Antibody side chains at a helical surface of ribonuclease VapC

A tyrosine on one of the helices of ribonuclease VapC sits at the heart of this site, where the first and third heavy-chain loops of an antibody Fv meet. The structures here are computed, and every shift in binding is likewise a prediction, with no measurement behind it.

Target: MKVLDANFLIDYLNGEPAVERYYEANDGDREVWIAPAPAYAEALVGVGNLPDASVDDAIGALAWTEVYAVDEAVSEEAGYVADEVGAEGPFLDGVDATVAAVGRELDSPVVSADGDLTHDETRKVVEVENYRSPDPKR

Starting Fv: VH: QVQLQESGAGLVKPSETLSLTCGVAGGAMVIYHWSWIRQPPGKGLEWIGEINASGSTNYNPSLKSRVTISVDTSKSQFSLKLSSVTAADTAVYYCARGSRGVESPKNFAYWGQGTLVTVSS VL: DIQMTQSPSILSASVGDRVTITCRASQSISSWLAWYQQKPGKAPTLVIYDASKLQSGVPSRFSGTESGTEFTLTISSLQPDDFATYYCQQGYSTPWTFGQGTKLEIK

H: and L: mark the binder's heavy and light chains, and residues without a prefix belong to the target. Numbering is sequential along each chain and follows no antibody scheme.

The tyrosine is Y12. At the start, H:I31 in CDR-H1 and H:R100 in CDR-H3 both lie against it. CDR-H1 also reaches the acidic E20, E24 and D29, CDR-H3 pairs its backbone with that of L13, and H:N52 in CDR-H2 hydrogen-bonds to the backbone of G60. Each mutant is built on and compared with the template, meaning the best design so far.

1. The H:G27→A plus H:I31→M mutant is one to drop, as it is predicted to bind the target far worse. In the template, H:G27 only grazes E24, while H:I31 nestles among Y12, Y23 and W64 and makes a backbone hydrogen bond to Y12. The mutant cannot be placed reliably on the target, so its contacts are unknown. Flexible methionine may fill the aromatic cluster less well than branched isoleucine, or alanine may disturb a loop shape that needs glycine.

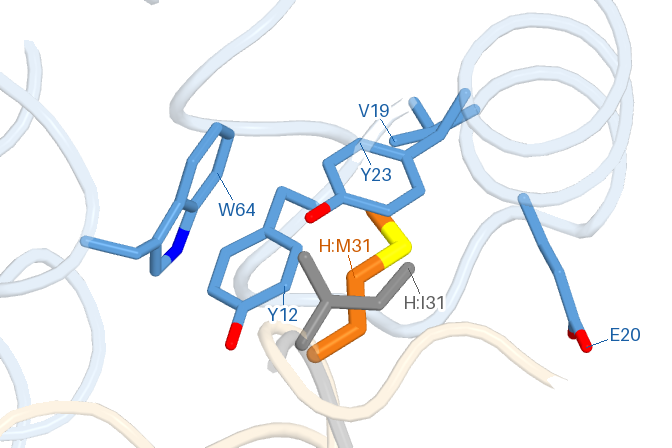
H:I31→M beside Y12, Y23 and W64, with the old side chain gray, the new one orange and the target's residues blue. The close-ups each come from a single predicted structure, whose polar contacts are dashed; the discussion ignores those that don't recur across predictions.

2. In the H:R100→F plus H:S104→Y mutant, predicted recognition of the target is greatly improved over the template. H:R100 hydrogen-bonds to the backbone of Y12 and E16 and rests on Y12, G15 and V19. Phenylalanine gives up those bonds and lays its ring against Y12, G15, E16 and E20. Further along CDR-H3, H:Y104 covers N14 and G15, which serine only brushes, and H:E103 loses touch with L50. Broader ring packing may outweigh the lost bonds, though this pair alone cannot show which replacement is responsible. Both go into the template.

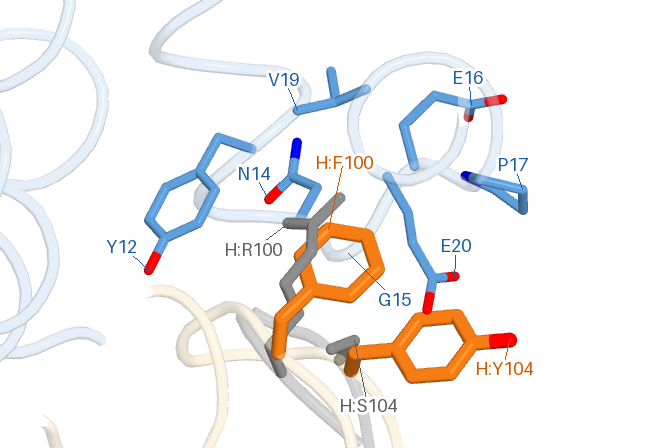
H:R100→F and H:S104→Y with Y12, N14, G15, E16, V19 and E20.

3. H:Y32→L with H:V102→I yields a binder expected to grip the target far less firmly than the template. H:Y32 leans on E20 and hydrogen-bonds to E20 and E24, something a leucine side chain cannot do. H:V102 pairs with the L13 backbone and sits against L13 and D57, where a larger side chain might be crowded. Either could matter, but with no trustworthy structure for the mutant these remain guesses. The template stays.

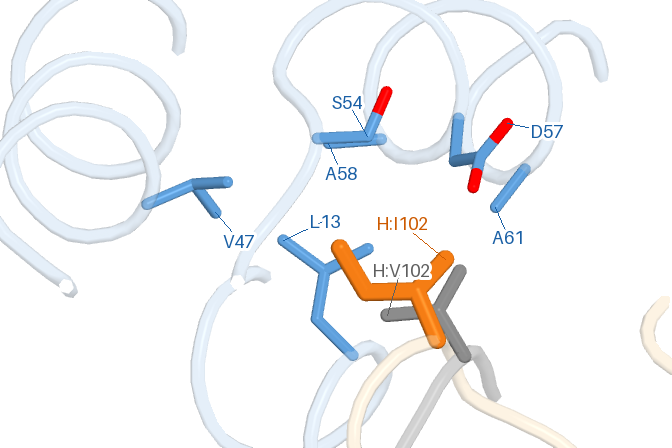
H:V102→I among L13, V47, D57, A58 and A61.

4. For mutant H:E103→L, computed target binding is enhanced. In the template, this CDR-H3 glutamate offers only a backbone-to-backbone hydrogen bond with L13. Leucine keeps that bond and adds packing against L13 and N14, although its neighbour H:V102 stops resting on L13. The likely explanation is that a medium-sized nonpolar side chain suits the surface around L13 better than a carboxylate, which is costly to take out of water. H:L103 is carried forward.

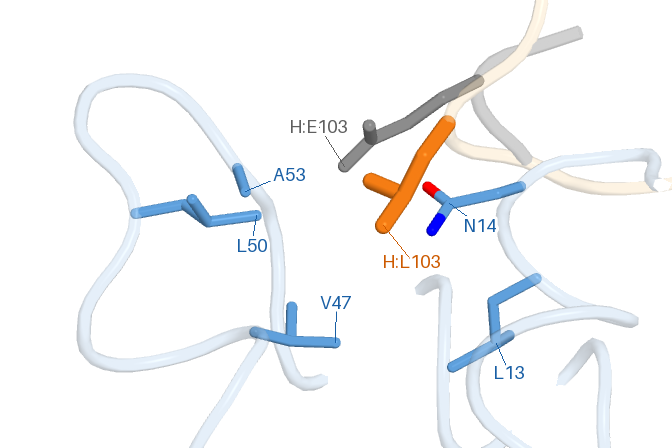
H:E103→L near L13, N14, V47, L50 and A53.

5. The model suggests that H:V102→K with H:L103→F leaves affinity for the target far lower than before. Both backbone bonds to L13 survive. Lysine keeps valine's contact with A61 and reaches D57, while phenylalanine stays on L13 and trades N14 for V47 and A58. These contacts do not explain the loss. Partly burying a charge or forcing in a ring could be costly, but the two cannot be separated here. Neither replacement is kept.

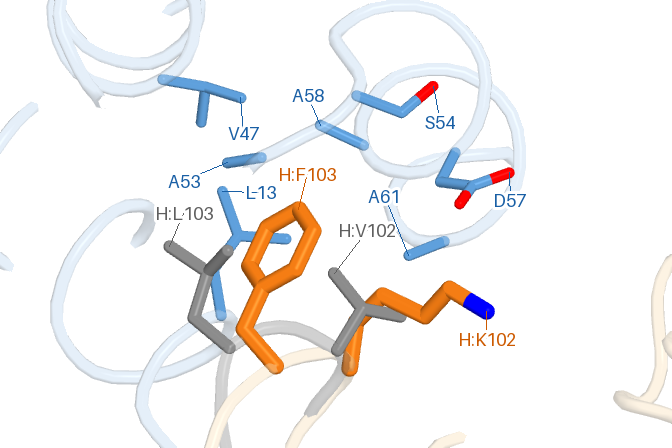
H:L103→F and H:V102→K with L13, V47, D57, A58 and A61.

6. Relative to the template, H:G101→F with H:L103→H makes the Fv a much poorer predicted binder. H:G101 skims Y12, L13 and G15, and the phenylalanine replacing it finds no lasting contact. Histidine turns leucine's packing on L13 and N14 into glancing contact. Between them, H:V102 picks up D57 but loses its backbone bond to L13, and nearby H:F100 comes off E16. This pattern suggests that the loop tip no longer seats properly. The template is unchanged.

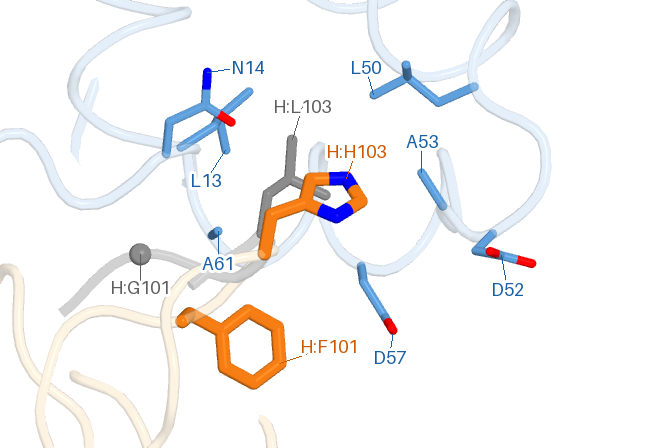
H:L103→H and H:G101→F around L13, N14, L50, A53 and D57.

7. The H:Y32→S plus H:L103→W mutant is discarded, with far worse binding predicted. Serine is probably too short to reproduce the hydrogen bonds from H:Y32 to E20 and E24, and tryptophan may be too bulky for the place leucine occupies beside L13 and N14. The modelled complex is too uncertain to check either idea, so neither replacement can take the blame alone.

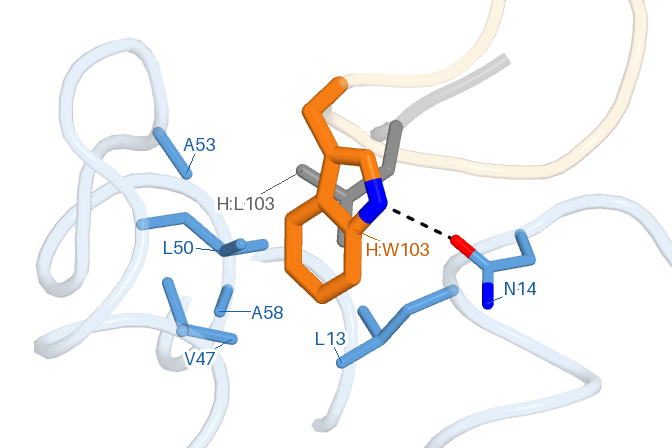
H:L103→W alongside L13, N14, V47, L50, A53 and A58.

8. In the H:Y104→S mutant, modelled recognition of the target is improved over the template. Restoring serine exchanges the ring's packing on N14 and G15 for a light touch on L13, N14 and G15. H:V102 settles against L13 again, while H:I31 loses its backbone bond to Y12. The contacts give no clear reason for the gain, though a small residue may let the loop sit more comfortably. The result also points to H:F100 as the useful half of mutant 2. H:S104 joins the template.

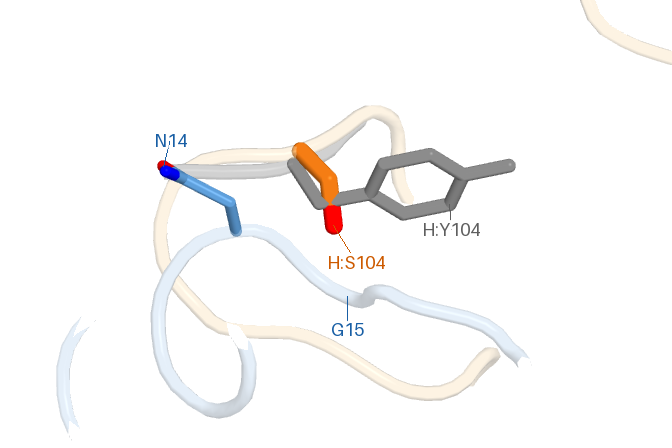
H:Y104→S next to N14 and G15.

9. H:F100→R yields a binder predicted to grip the target far less firmly than the template. Phenylalanine spans Y12, G15, E16, V19 and E20, whereas arginine now rests only on Y12, without the hydrogen bonds it makes in the starting design. H:I31 regains its bond to Y12, H:V102 meets D57 and H:L103 meets N14, but these do not compensate. This single replacement isolates the position and suggests that covering the patch with a flat ring matters more than offering a positive charge to the nearby glutamates. H:F100 stays.

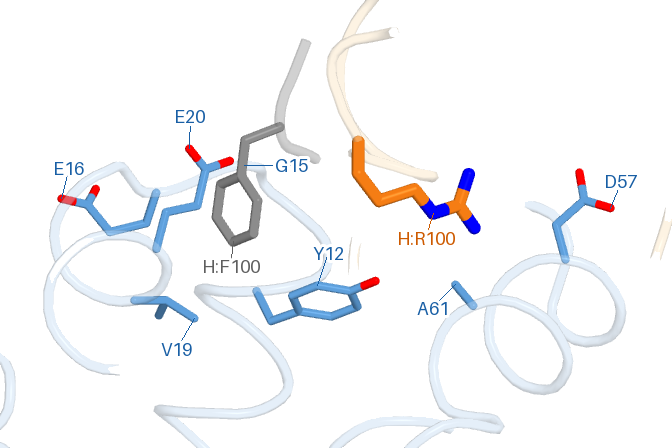
H:F100→R with Y12, G15, E16, V19 and E20.

10. For mutant H:M29→E plus H:I31→L, computed target binding is sharply diminished. Glutamate keeps methionine's backbone hydrogen bond to D29 but brings a negative charge close to that aspartate. Leucine contacts Y12, Y23 and W64 just as isoleucine does, and the backbone bond to Y12 returns. Nearby, H:A28 swaps its hydrogen bond to E24 for simple packing. Charge repulsion is the most plausible cause, although a cost from leucine's different shape cannot be excluded. Both replacements are left behind.

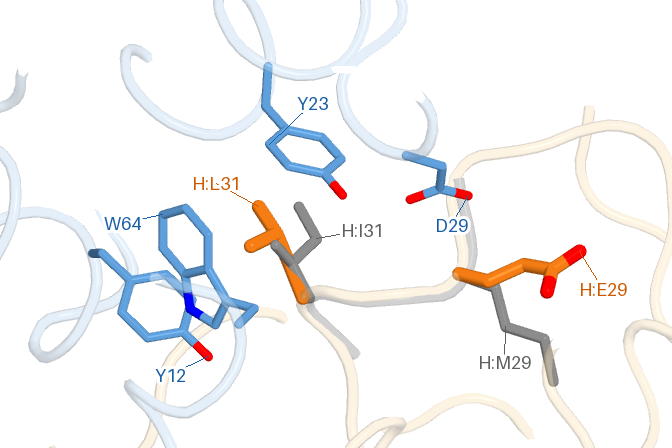
H:I31→L and H:M29→E beside Y12, Y23, D29 and W64.

11. The model suggests that H:G101→I with H:V102→I leaves affinity much lower than before. H:I101 presses against N14 and G15, where glycine makes little contact. H:I102 retains the L13 backbone bond and the packing on L13 and A61, but lacks valine's contact with Y12. H:I31 recovers its bond to Y12, and H:F100 slips off E16, as it does in mutant 6. Both mutants replace H:G101, so bulk there may shift the neighbouring ring, but each also carries a second replacement. The template stands.

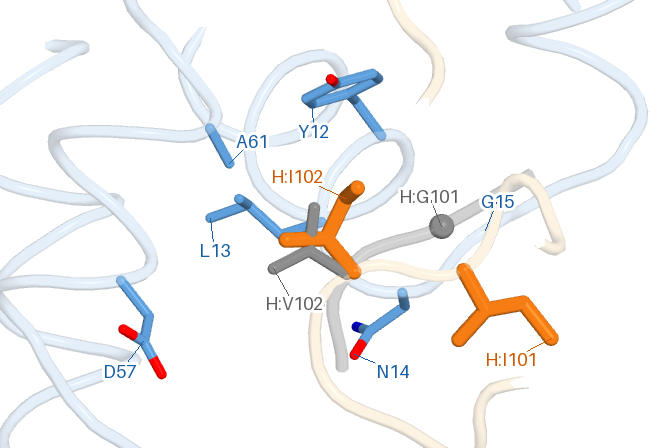
H:V102→I and H:G101→I among Y12, L13, N14, G15 and A61.

12. Relative to the template, H:A28→Y with H:V30→W makes the Fv a roughly equivalent binder in the prediction. H:A28 touches Y23 and makes a backbone bond to E24. Tyrosine spreads over Y23, E24, D27 and D29, hydrogen-bonding to D27 and the E24 backbone. Tryptophan repeats what valine does, with a backbone bond to D29 and packing against D29 and W64. The added contacts may be too exposed to water to earn much, and the template keeps its smaller residues.

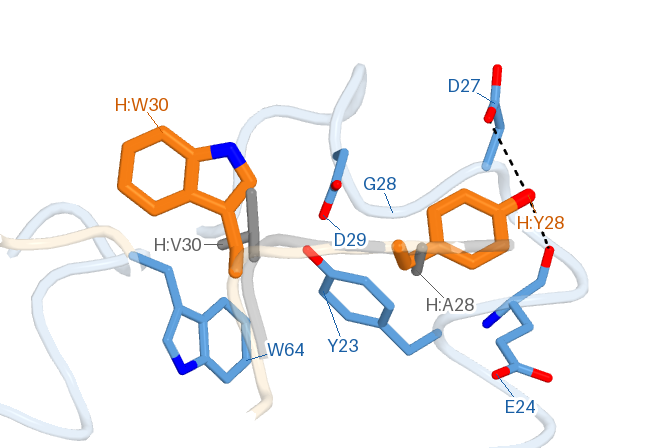
H:A28→Y and H:V30→W with Y23, E24, D27, D29 and W64.

13. The H:H33→Y plus H:S56→Y mutant is a keeper, predicted to bind the target better. Neither original residue has a stable contact with the target. H:Y33 in CDR-H1 now reaches A61, and H:Y56 in CDR-H2 lies over G60 and A63. H:S54 also meets A63 and H:I31 regains its bond to Y12, while H:V102 loses its packing on L13. Glycine and alanine leave a low, open face on a helix, which probably suits aromatic rings. The two replacements enter the template together, with their separate shares unknown.

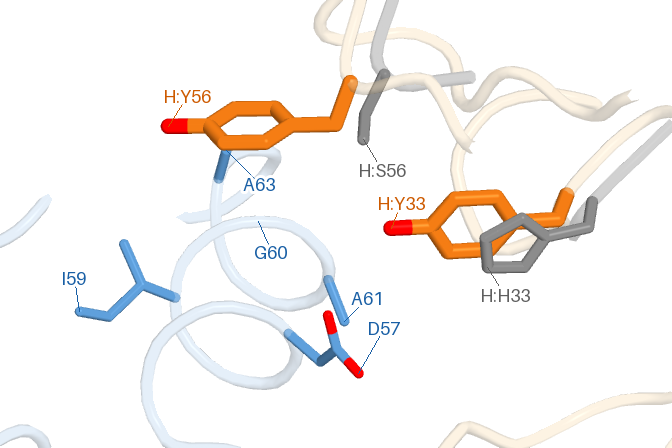
H:S56→Y and H:H33→Y near D57, I59, G60, A61 and A63.

14. In the H:A28→H mutant, predicted recognition of the target is about equal to that of the template. Alanine here touches only Y23. Histidine extends to E24, D27, G28 and D29 as well, and hydrogen-bonds to the G28 backbone. As with tyrosine at this position, the new polar contacts may only repay the cost of displacing water. The template keeps H:A28.

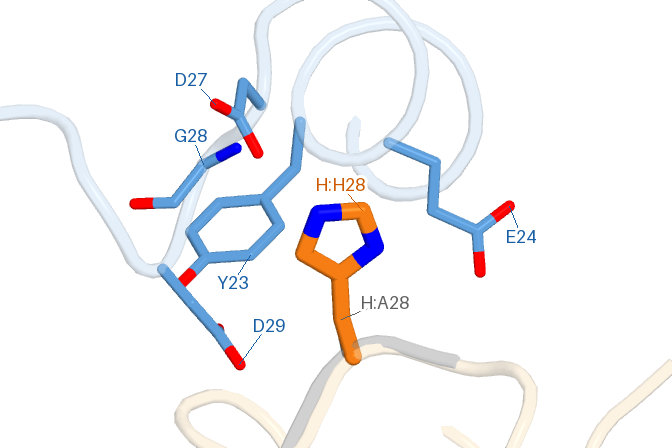
H:A28→H beside Y23, E24, D27, G28 and D29.

The best design overall is mutant 13, which differs from the start by H:H33→Y, H:S56→Y, H:R100→F and H:E103→L. It is predicted to bind far better than the starting Fv, through a confidently modelled interface carried by the heavy chain.

Final Fv: VH: QVQLQESGAGLVKPSETLSLTCGVAGGAMVIYYWSWIRQPPGKGLEWIGEINASGYTNYNPSLKSRVTISVDTSKSQFSLKLSSVTAADTAVYYCARGSFGVLSPKNFAYWGQGTLVTVSS VL: DIQMTQSPSILSASVGDRVTITCRASQSISSWLAWYQQKPGKAPTLVIYDASKLQSGVPSRFSGTESGTEFTLTISSLQPDDFATYYCQQGYSTPWTFGQGTKLEIK

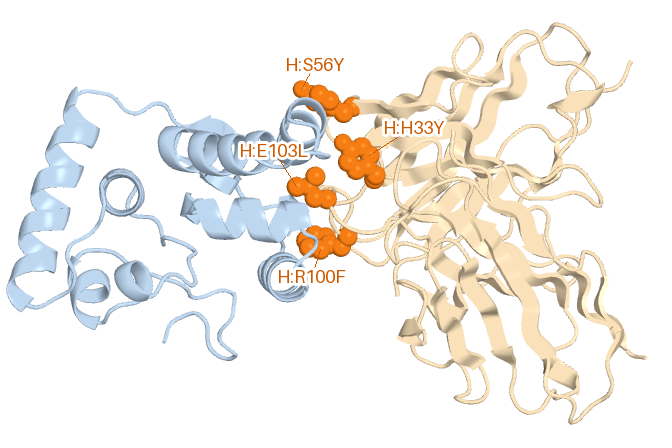
The whole final complex, with the target pale blue, the binder pale orange and the side chains that differ from the start as orange spheres.

So what does this VapC surface want? In CDR-H3, the predictions favor phenylalanine over arginine at H:100, covering the patch from Y12 to E20, leucine over glutamate at H:103 beside L13, and serine over tyrosine at H:104. Each of these preferences rests on a single replacement, which makes them the firmest lessons. Paired replacements support keeping H:G101 and H:V102 small, with the backbones of H:102 and H:103 bonded to L13.

In the other loops, the favored design holds H:I31 among Y12, Y23 and W64, points H:Y32 at E20 and E24, and bonds the backbones of H:M29 and H:V30 to D29. Tyrosines at H:33 and H:56, taken together, cover G60, A61 and A63 beside the hydrogen bond from H:N52. The larger side chains tried at H:28 and H:30 are tolerated but bring no predicted gain.

The predictions argue against an acidic residue at H:29 next to D29, against giving up H:I31 or H:Y32, and against extra bulk or charge across H:101 to H:103, though these warnings come mostly from paired replacements. They favor a compact CDR-H3 tip and flat rings on the target's low, open patches, and extra contacts alone are a poor guide to predicted affinity.